Mutations in a nanobody directed at a Ruminococcus albus serine kinase

A phenylalanine on a helix marks the site studied here, on a serine kinase from Ruminococcus albus (the sequence may be a single domain of it). The binder is a 120-residue nanobody. All structures and effects come from comparing computer predictions, and none is measured.

Target sequence: MMINLHGNVKAIKDFVNLSSKYNDIEVRSGRYIVDPKSLFGILSLDLDMPFGFFYPVEVEEEIKRDFSKWAV

Starting binder sequence: QVQLQESGGGLVQPGGSLRLSCAASGSISNPILMGWYRQTPGNQRELVATIFDNGYTLYADSLKGRFTISRENAENTVYLQMNSLKPEDTAIYYCKYLKMKNEDLLVAYWGQGTQVTVSS

In silico complex, binder last:
Amino acid sequence: MMINLHGNVKAIKDFVNLSSKYNDIEVRSGRYIVDPKSLFGILSLDLDMPFGFFYPVEVEEEIKRDFSKWAV
Amino acid sequence: QVQLQESGGGLVQPGGSLRLSCAASGSISNPILMGWYRQTPGNQRELVATIFDNGYTLYADSLKGRFTISRENAENTVYLQMNSLKPEDTAIYYCKYLKMKNEDLLVAYWGQGTQVTVSS
């Protein structure tokens, strides 16, 4: 799933908080791998650009419910 | 209006070192982070390193301790010391300052970029 938070402070905080519900998730931007639960890690991304959000297939439907509002 | 200016790029042999610096031409009060990113043709900019206003630093995992980010507190100048350079480090290097525009929105200021070329 590709995510864009558009530098929005609430979206960034909500994204990081929602990520706490899940295990084995990661964010990727080029070669940079980020823990989605790390606010400092997410803030270090190029937040004007989409980033990859990766999760186990077992939680895909729940992930889509929670995160598709930021999907691109 | 704020402009960022990178300096210190150039051509260097494998194993060499470069020190990049970035300074703002105007006042940027209270950036929450400053950082370095790099870009090769056909790819999006990728993180190299960031330093936060509290001094916390993050590095891309692939750097293996070869690069060091630092800052000059009085002038909000950010530096990147690059050691043990490899041809894969060839890229345009951009500095970024990230600031809260307001309570709802972050704004990024980007430099023009400086070319780093690592070639024998």
């Amino acid at each position: 799933m590709m995510i864009n938070l558009h530098g929005n402070v609430k979206a960034i905080k909500d994204f990081v908080n929602l990520s706490s519900k899940y295990n084995d998730i990661e964010v990727r931007s080029g070669r940079y791998i980020v823990d989605p639960k790390s606010l400092f890690g997410i803030l270090s991304l190029d937040l004007d650009m989409p980033f990859g959000f990766f999760y186990p297939v077992e939680v895909e439907e729940e992930i889509k419910r929670d995160f598709s509002k930021w999907a691109v | 209006q704020v402009q960022l200016q990178e300096s210190g790029g150039g051509l260097v042999q494998p194993g060499g070192s470069l020190r990049l610096s970035c300074a703002a031409s105007g006042s940027i009060s209270n950036p929450i982070l400053m950082g370095w990113y790099r870009q090769t043709p056909g790819n999006q900019r990728e993180l190299v390193a960031t330093i936060f206003d509290n001094g916390y630093t993050l590095y891309a995992d692939s750097l293996k301790g070869r690069f060091t980010i630092s800052r000059e507190n009085a002038e909000n100048t950010v530096y990147l010391q690059m050691n043990s350079l490899k041809p894969e480090d060839t890229a345009i290097y951009y500095c970024k300052y990230l600031k809260m525009k307001n309570e709802d929105l972050l704004v990024a200021y980007w430099g023009q970029g400086t070319q780093v070329t690592v070639s024998s």

Numbering is sequential along each chain rather than by an antibody scheme, and mutations are always the binder's. Initially, the binder's CDR2 loop covers target Phe40, CDR3 pairs with the backbone of target Gly7 and Val9, and framework Glu46 forms a salt bridge with target Arg31. Each round modifies the running best, beginning with this design.

Round 1. Tyr56Leu replaces a CDR2 ring resting on target Phe40, and Lys96Tyr removes a CDR3 hydrogen bond to the backbone of target Leu45. Carrying both, the binder is predicted to interact far more weakly than the running best. No reliable pose emerges, so the loss cannot be traced to either position.

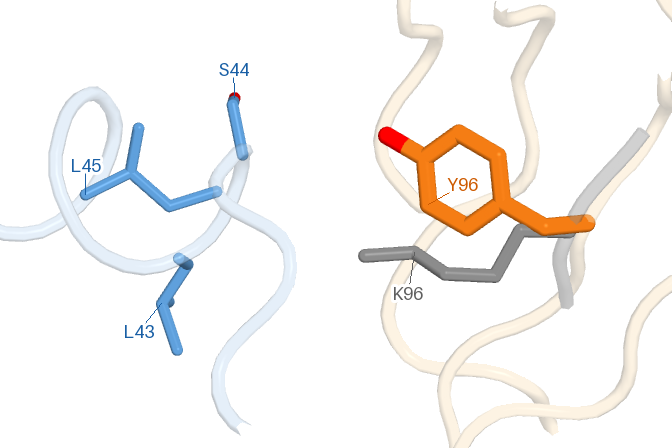
Lys96Tyr beside target Leu43, Ser44 and Leu45, with the old side chain gray, the new one orange and target residues blue. Throughout, dashed lines are the polar contacts of just the one model drawn; the discussion ignores those that don't recur across predictions.

Round 2. In CDR2, Asn54Leu changes a residue that grazes target Phe40, and Leu58Phe one that packs against it. The model expects binding to hold roughly level, and the running best is unchanged. Leu54 finds no steady partner, while Phe58 shifts to target Gly41 and Ser44, and framework Tyr37 gains packing on that serine. One set of contacts appears to be traded for another of similar value.

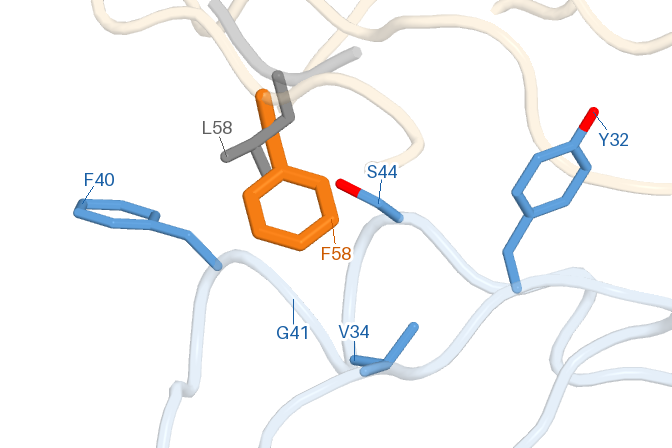
Leu58Phe with target Tyr32, Phe40, Gly41 and Ser44.

Round 3. Leu98Gln and Leu105Gln replace CDR3 leucines that only brush the target, the first at Leu43 and the second along His6 to Val9. The predicted outcome is improved engagement, and this variant becomes the running best. Gln98 hydrogen-bonds to the backbone of target Leu43, and Gln105 to that of target His6 and Gly7. Amides probably suit these spots because they satisfy backbone polar groups that leucine cannot, though their separate shares are unknown.

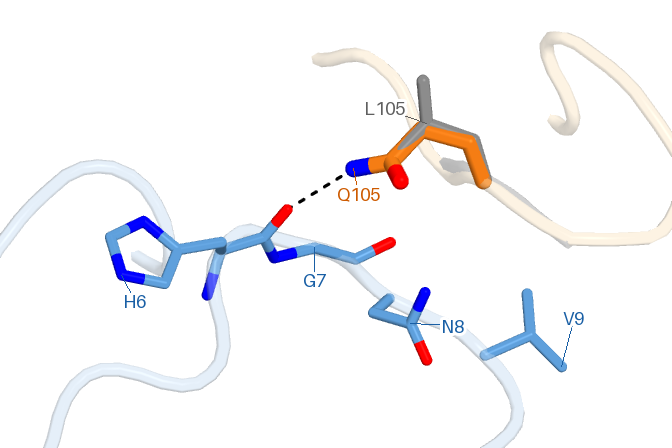
Leu105Gln alongside target His6, Gly7, Asn8 and Val9.

Round 4. Lys96Pro removes the bond to target Leu45. Leu106Tyr enlarges a CDR3 residue that pairs backbones with target Gly7 and now packs against target Gly7, Val9 and Ile12. The modelled interaction is much weaker than that of the running best, with no dependable pose. Proline may distort the base of CDR3, or tyrosine may fit the leucine's space poorly.

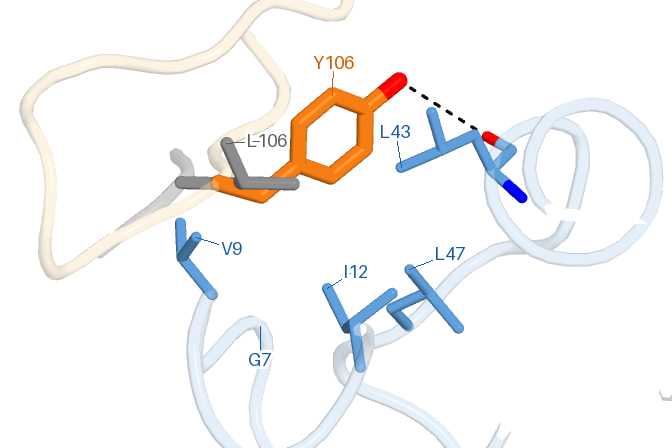
Leu106Tyr among target Gly7, Val9, Ile12 and Leu43.

Round 5. Phe52Asn removes a CDR2 ring lying against target Phe40 and Leu43, and Leu58Val shortens another partner of target Phe40. The model expects binding to fall. Asn52 keeps target Phe40 but loses Leu43, while Val58 touches target Tyr32 and Phe40. The smaller side chains probably cover this hydrophobic patch less fully.

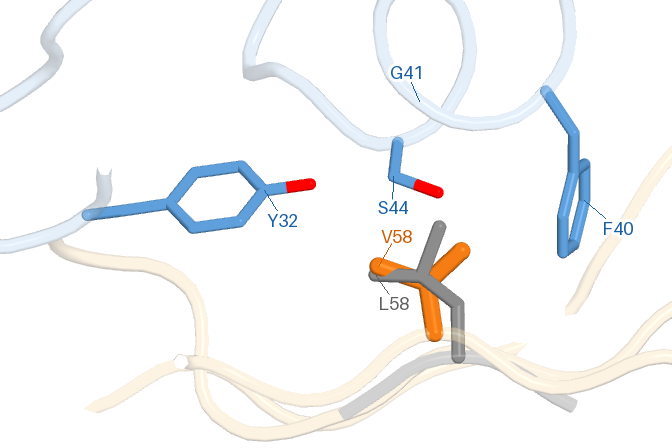
Leu58Val near target Tyr32, Phe40, Gly41 and Ser44.

Round 6. Leu33Gln, in CDR1, and Phe52Leu alter residues packed against target Leu43, the latter also against Phe40. Asp104Ile and Leu106Phe alter the CDR3 residues paired with target Val9 and Gly7. The computed outcome is a large loss of engagement. The model cannot place the binder with confidence, leaving no contacts to explain it.

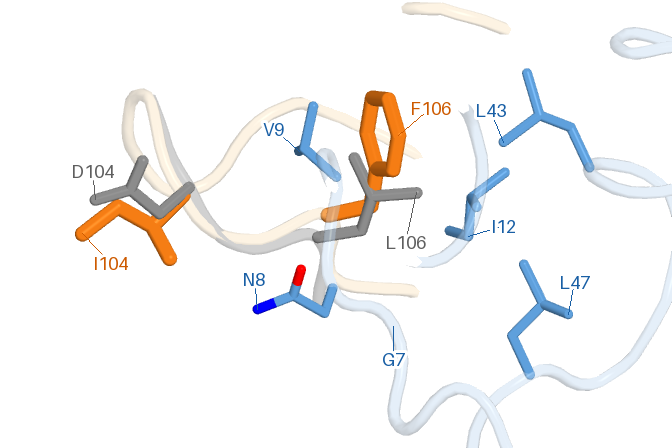
Leu106Phe and Asp104Ile beside target Gly7, Asn8, Val9 and Ile12.

Round 7. Phe52Trp enlarges the ring on target Phe40 and Leu43, and Glu103Pro changes a CDR3 residue at the fringe of target Val9. Carrying these, the binder forms a weaker predicted interaction than the running best. Trp52 keeps both partners and Pro103 remains peripheral, but binder Leu33 loses its packing on target Leu43. The larger ring may crowd its neighbors, although proline could also alter the loop.

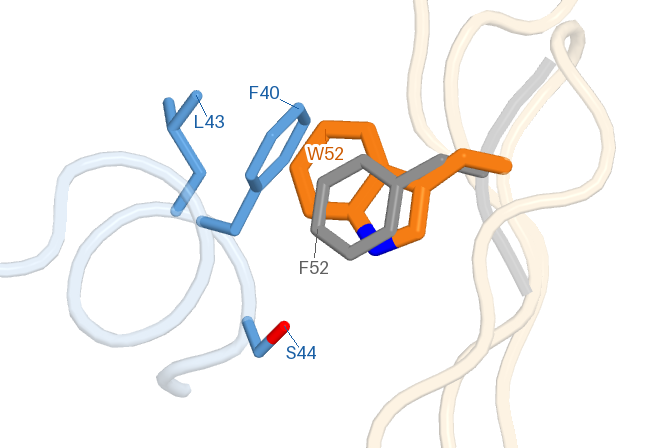
Phe52Trp against target Phe40, Leu43 and Ser44.

Round 8. Leu33Ile and Phe52Leu again change the packing on target Leu43. Gln105Pro removes the amide bonded to target His6 and Gly7, and Leu106Phe replaces the leucine against target Val9 and Ile12. The model expects binding to fall sharply and finds no trustworthy pose. Phe52Leu and Leu106Phe also appear in round 6, which casts suspicion on them without isolating either.

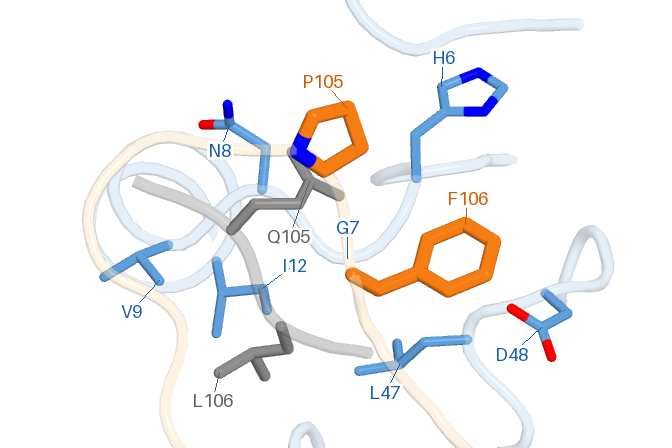
Leu106Phe and Gln105Pro, overlaid on the earlier design's pose, near target His6, Gly7, Val9 and Ile12.

Round 9. Tyr56Ser and Leu58Asp put small polar groups in place of side chains packed on target Phe40. Asp104Arg and Leu106Ile change the residues paired with target Val9 and Gly7. The predicted result is a loss of engagement. Ser56 still touches target Phe40, and Asp58 instead hydrogen-bonds to target Tyr32. Both backbone pairings survive, but Ile106 packs only against target Val9. Thinner hydrophobic coverage in both regions is a plausible cause.

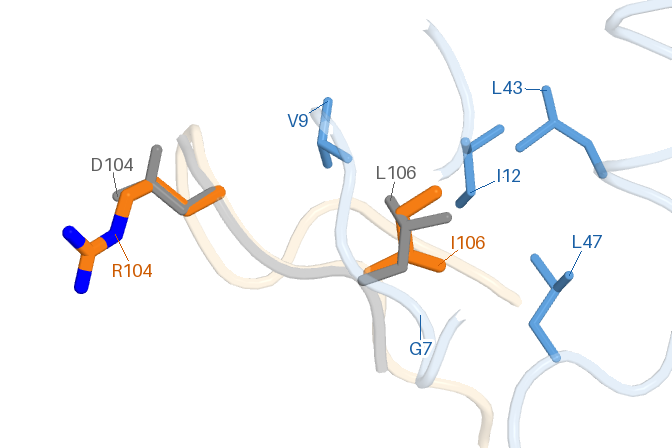
Leu106Ile and Asp104Arg with target Gly7, Val9 and Ile12.

Round 10. Thr50Leu removes a CDR2 hydroxyl bonded to target Ser44, while Phe52Trp, Asn54Phe and Tyr56Arg change residues on or near target Phe40. This binder's modelled interaction is far weaker than that of the running best. No convincing pose forms. The added bulk may be too much for CDR2, but there are no contacts to confirm this.

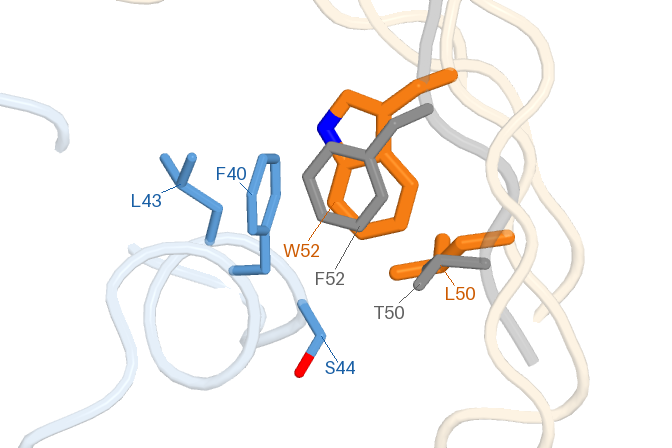
Phe52Trp and Thr50Leu facing target Phe40, Leu43 and Ser44.

Round 11. Thr50Asn and Lys96Trp replace hydrogen-bond partners of target Ser44 and Leu45, while Asp104Thr and Leu106Tyr revisit the pairing with target Val9 and Gly7. The model expects a steep fall in binding. Asn50 keeps its bond, the backbone pairings persist, and Tyr106 packs against target Val9, Ile12 and Leu43. Binder Ile32 also reaches target Leu43. However, Trp96 gives up the Leu45 bond for packing on target Ser44, binder Glu46 loses a bond to the backbone of target Arg31, and binder Met100 leaves target Val9. The large rings may shift the whole interface.

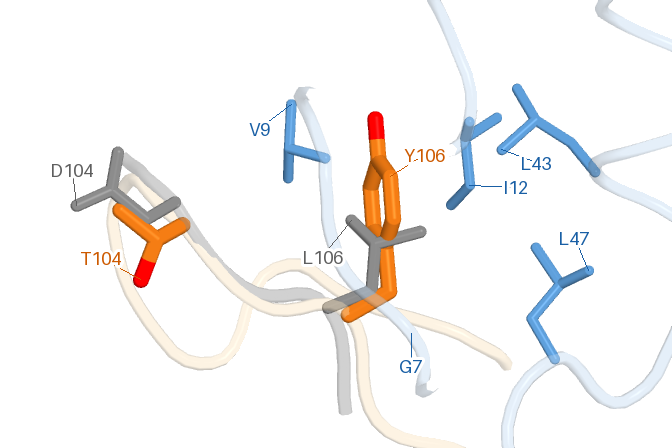
Leu106Tyr and Asp104Thr beside target Gly7, Val9, Ile12 and Leu43.

Round 12. Gln98His replaces the amide bonded to the backbone of target Leu43, and Leu106Ile reshapes the side chain against target Gly7, Val9 and Ile12. The computed outcome for engagement is a large loss. His98 keeps the bond, while Ile106 keeps its backbone pairing but again packs only on target Val9. Isoleucine's earlier branching may shorten its reach. Round 9 loses less with the same isoleucine, so histidine may also contribute.

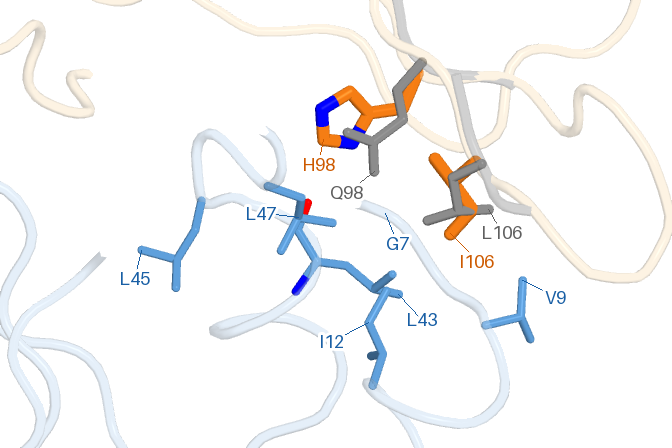
Leu106Ile and Gln98His near target Val9, Ile12, Leu43 and Leu45.

Round 13. Leu33Ser shrinks a partner of target Leu43, Tyr56Ile and Leu58His change partners of target Phe40, and Ala108Lys lengthens a CDR3 residue that grazes target Asp48. With these, the predicted interaction is much weaker than that of the running best. Ile56 and His58 still touch target Phe40, and Lys108 forms salt bridges with target Asp46 and Asp48. Yet Ser33 loses contact, binder Thr50 stops packing on target Ser44, and binder Gln105 loses its bond to target Gly7. The new charge pairs apparently fail to compensate.

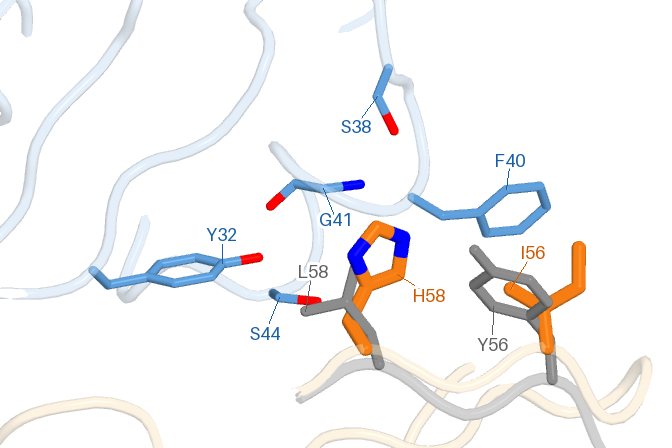
Leu58His and Tyr56Ile around target Phe40, Gly41 and Ser44.

Round 14. Phe52Tyr adds a hydroxyl to the ring on target Phe40 and Leu43, and Leu58Pro replaces a leucine on target Phe40. The model expects binding to drop greatly. Tyr52 keeps its packing and adds hydrogen bonds to target Ser44 and the Phe40 backbone, whereas Pro58 only skims target Ser44. Proline may disturb the CDR2 strand as well as uncovering the target's ring, so the tyrosine's own effect is unresolved.

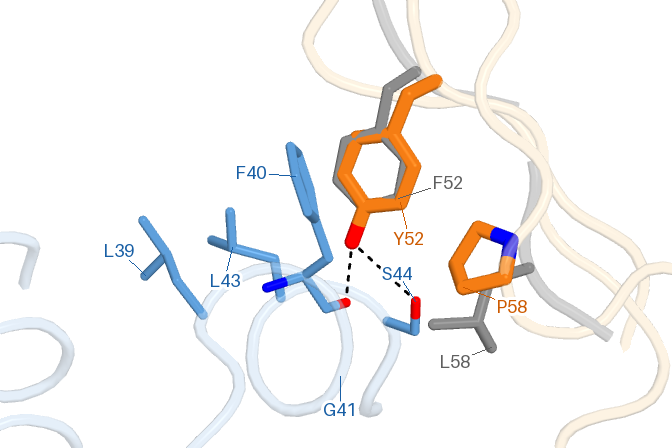
Phe52Tyr and Leu58Pro by target Phe40, Leu43 and Ser44.

Round 15. Phe52Met and Leu58Ile alter the cover over target Phe40, while Gln98Leu and Gln105Glu replace the amides bonded to target Leu43, His6 and Gly7. The predicted outcome is a large loss of engagement. Met52 and Ile58 retain target Phe40, but Met52 misses Leu43. Leu98 merely packs on target Leu43, and Glu105 forms no bond, probably because a carboxylate cannot donate to backbone carbonyls. Contacts with target Arg31, Gly7 and Asp46 also lapse elsewhere, suggesting a general loosening.

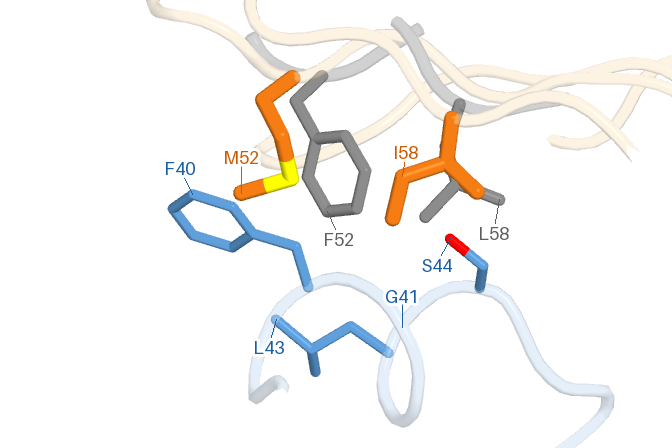
Leu58Ile and Phe52Met with target Phe40, Gly41, Leu43 and Ser44.

Round 16. Thr50Ala removes the hydroxyl bonded to target Ser44, and Phe52Asn, Tyr56Pro and Leu58Phe replace the side chains packed around target Phe40. The variant's computed interaction is far weaker than that of the running best. Ala50 hardly reaches target Ser44, Pro56 loses contact and Phe58 moves to target Gly41, leaving small Asn52 on the target's ring. Binder Asp104 gains a bond to target Asn8, while binder Glu46 loses its bond to the target Arg31 backbone. Uncovering Phe40 is the likely cost.

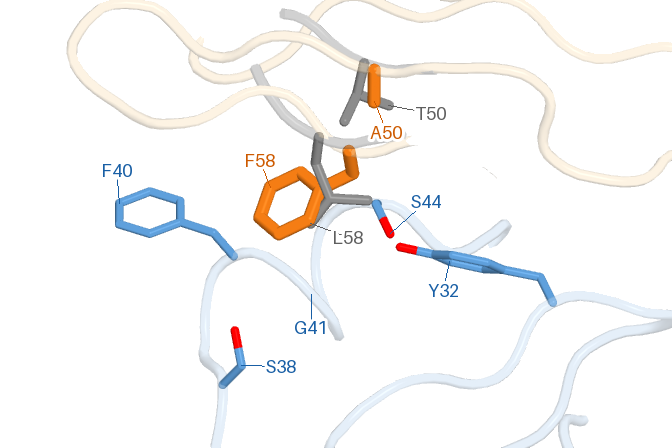
Leu58Phe and Thr50Ala near target Phe40, Gly41 and Ser44.

Round 17. Pro31Leu in CDR1 and Tyr59Lys in CDR2 change residues with no steady target contact, while Leu33Asp and Leu58Met replace leucines on target Leu43 and Phe40, respectively. The model expects binding to rise, and this variant becomes the running best. Met58 spans target Phe40 and Ser44, Lys59 and Asp33 only brush target Tyr32 and Leu43, and Leu31 stays clear. Binder Leu47 loses its packing on target Ser44, and binder Thr50 its hydrogen bond there. Flexible methionine may fit the helix better, but the contacts explain the gain only in part and no mutation is isolated.

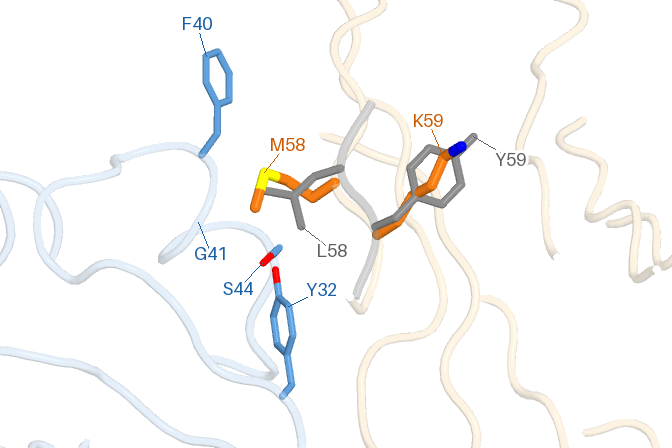
Leu58Met and Tyr59Lys beside target Tyr32, Phe40 and Ser44.

Round 18. Tyr56His and Met58Asn change partners of target Phe40, Gln98Leu removes the bond to target Leu43, and Ala108Gly alters a residue now without steady contact. Predicted engagement suffers a large loss. His56 stays on target Phe40, Asn58 hydrogen-bonds to that residue's backbone and to target Ser44, and binder Thr50 regains its bond. Leu98 scarcely touches target Leu43, and Gly108 makes no contact. The new bonds apparently cannot replace the methionine's packing and the glutamine's bond.

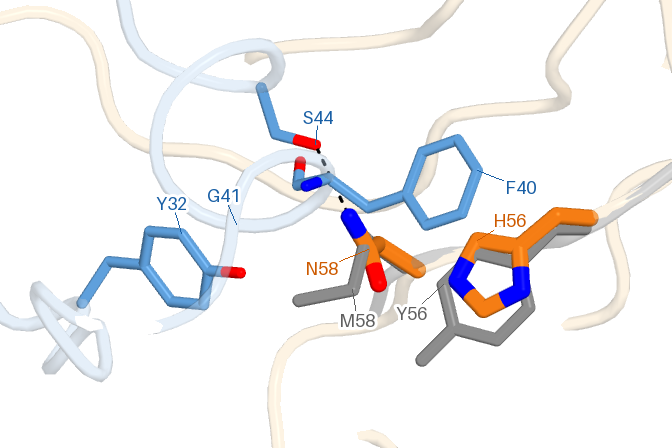
Met58Asn and Tyr56His around target Phe40, Gly41 and Ser44.

Round 19. Asp104Glu lengthens the residue paired with target Val9, and Leu106Gln puts a polar group where leucine meets target Gly7, Val9 and Ile12. Carrying both, the binder is predicted to interact far more weakly than the running best, and its pose is uncertain. Since position 104 pairs through its backbone, an amide at the hydrophobic position 106 is the likelier cause.

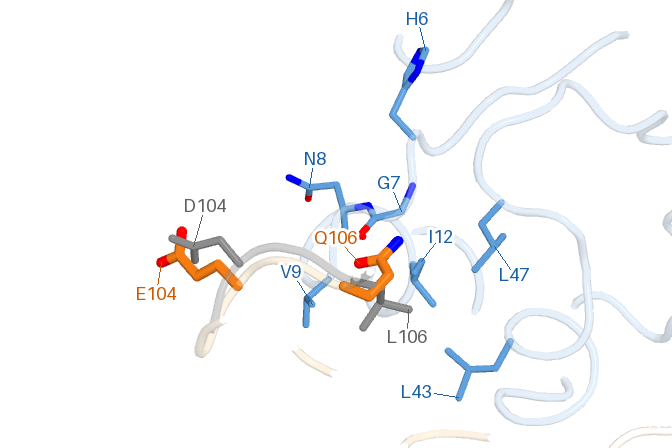
Leu106Gln and Asp104Glu, overlaid on the earlier design's pose, near target Gly7, Val9 and Ile12.

The best design overall is that of round 17, carrying Pro31Leu, Leu33Asp, Leu58Met, Tyr59Lys, Leu98Gln and Leu105Gln. It has a confidently modelled interface and is predicted to bind far better than the starting design.

Final binder sequence: QVQLQESGGGLVQPGGSLRLSCAASGSISNLIDMGWYRQTPGNQRELVATIFDNGYTMKADSLKGRFTISRENAENTVYLQMNSLKPEDTAIYYCKYQKMKNEDQLVAYWGQGTQVTVSS

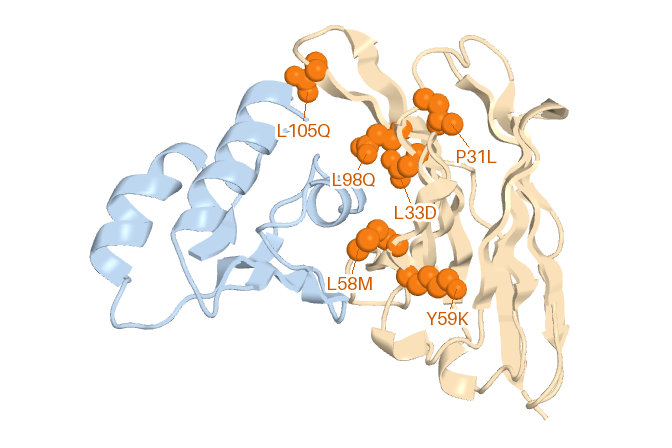
The whole final complex, with the target pale blue, the binder pale orange and side chains that differ from the start as orange spheres.

The predictions favor hydrophobic cover on the target's helix around Phe40 and Leu43, supplied by binder Phe52, Tyr56 and a flexible side chain such as Met58, with compact Thr50 against target Ser44. In CDR3, they favor side chains that can donate hydrogen bonds to the target's backbone: Lys96 to Leu45, Gln98 to Leu43, and Gln105 to His6 and Gly7. Binder positions 104 and 106 pair backbones with target Val9 and Gly7, and leucine is the preferred side chain at 106, reaching target Val9 and Ile12. In the framework, Tyr37, Glu46, Leu47 and Trp110 meet target Ser44, Arg31, Tyr32 and Asp46, respectively.

The predictions disfavor variants that replace binder Phe52, Tyr56, Lys96 or Leu106, put proline at these contact positions, or trade packing on target Phe40 for extra hydrogen bonds. Because mutations are always tested in combination, these preferences are inferred from recurring patterns rather than established position by position.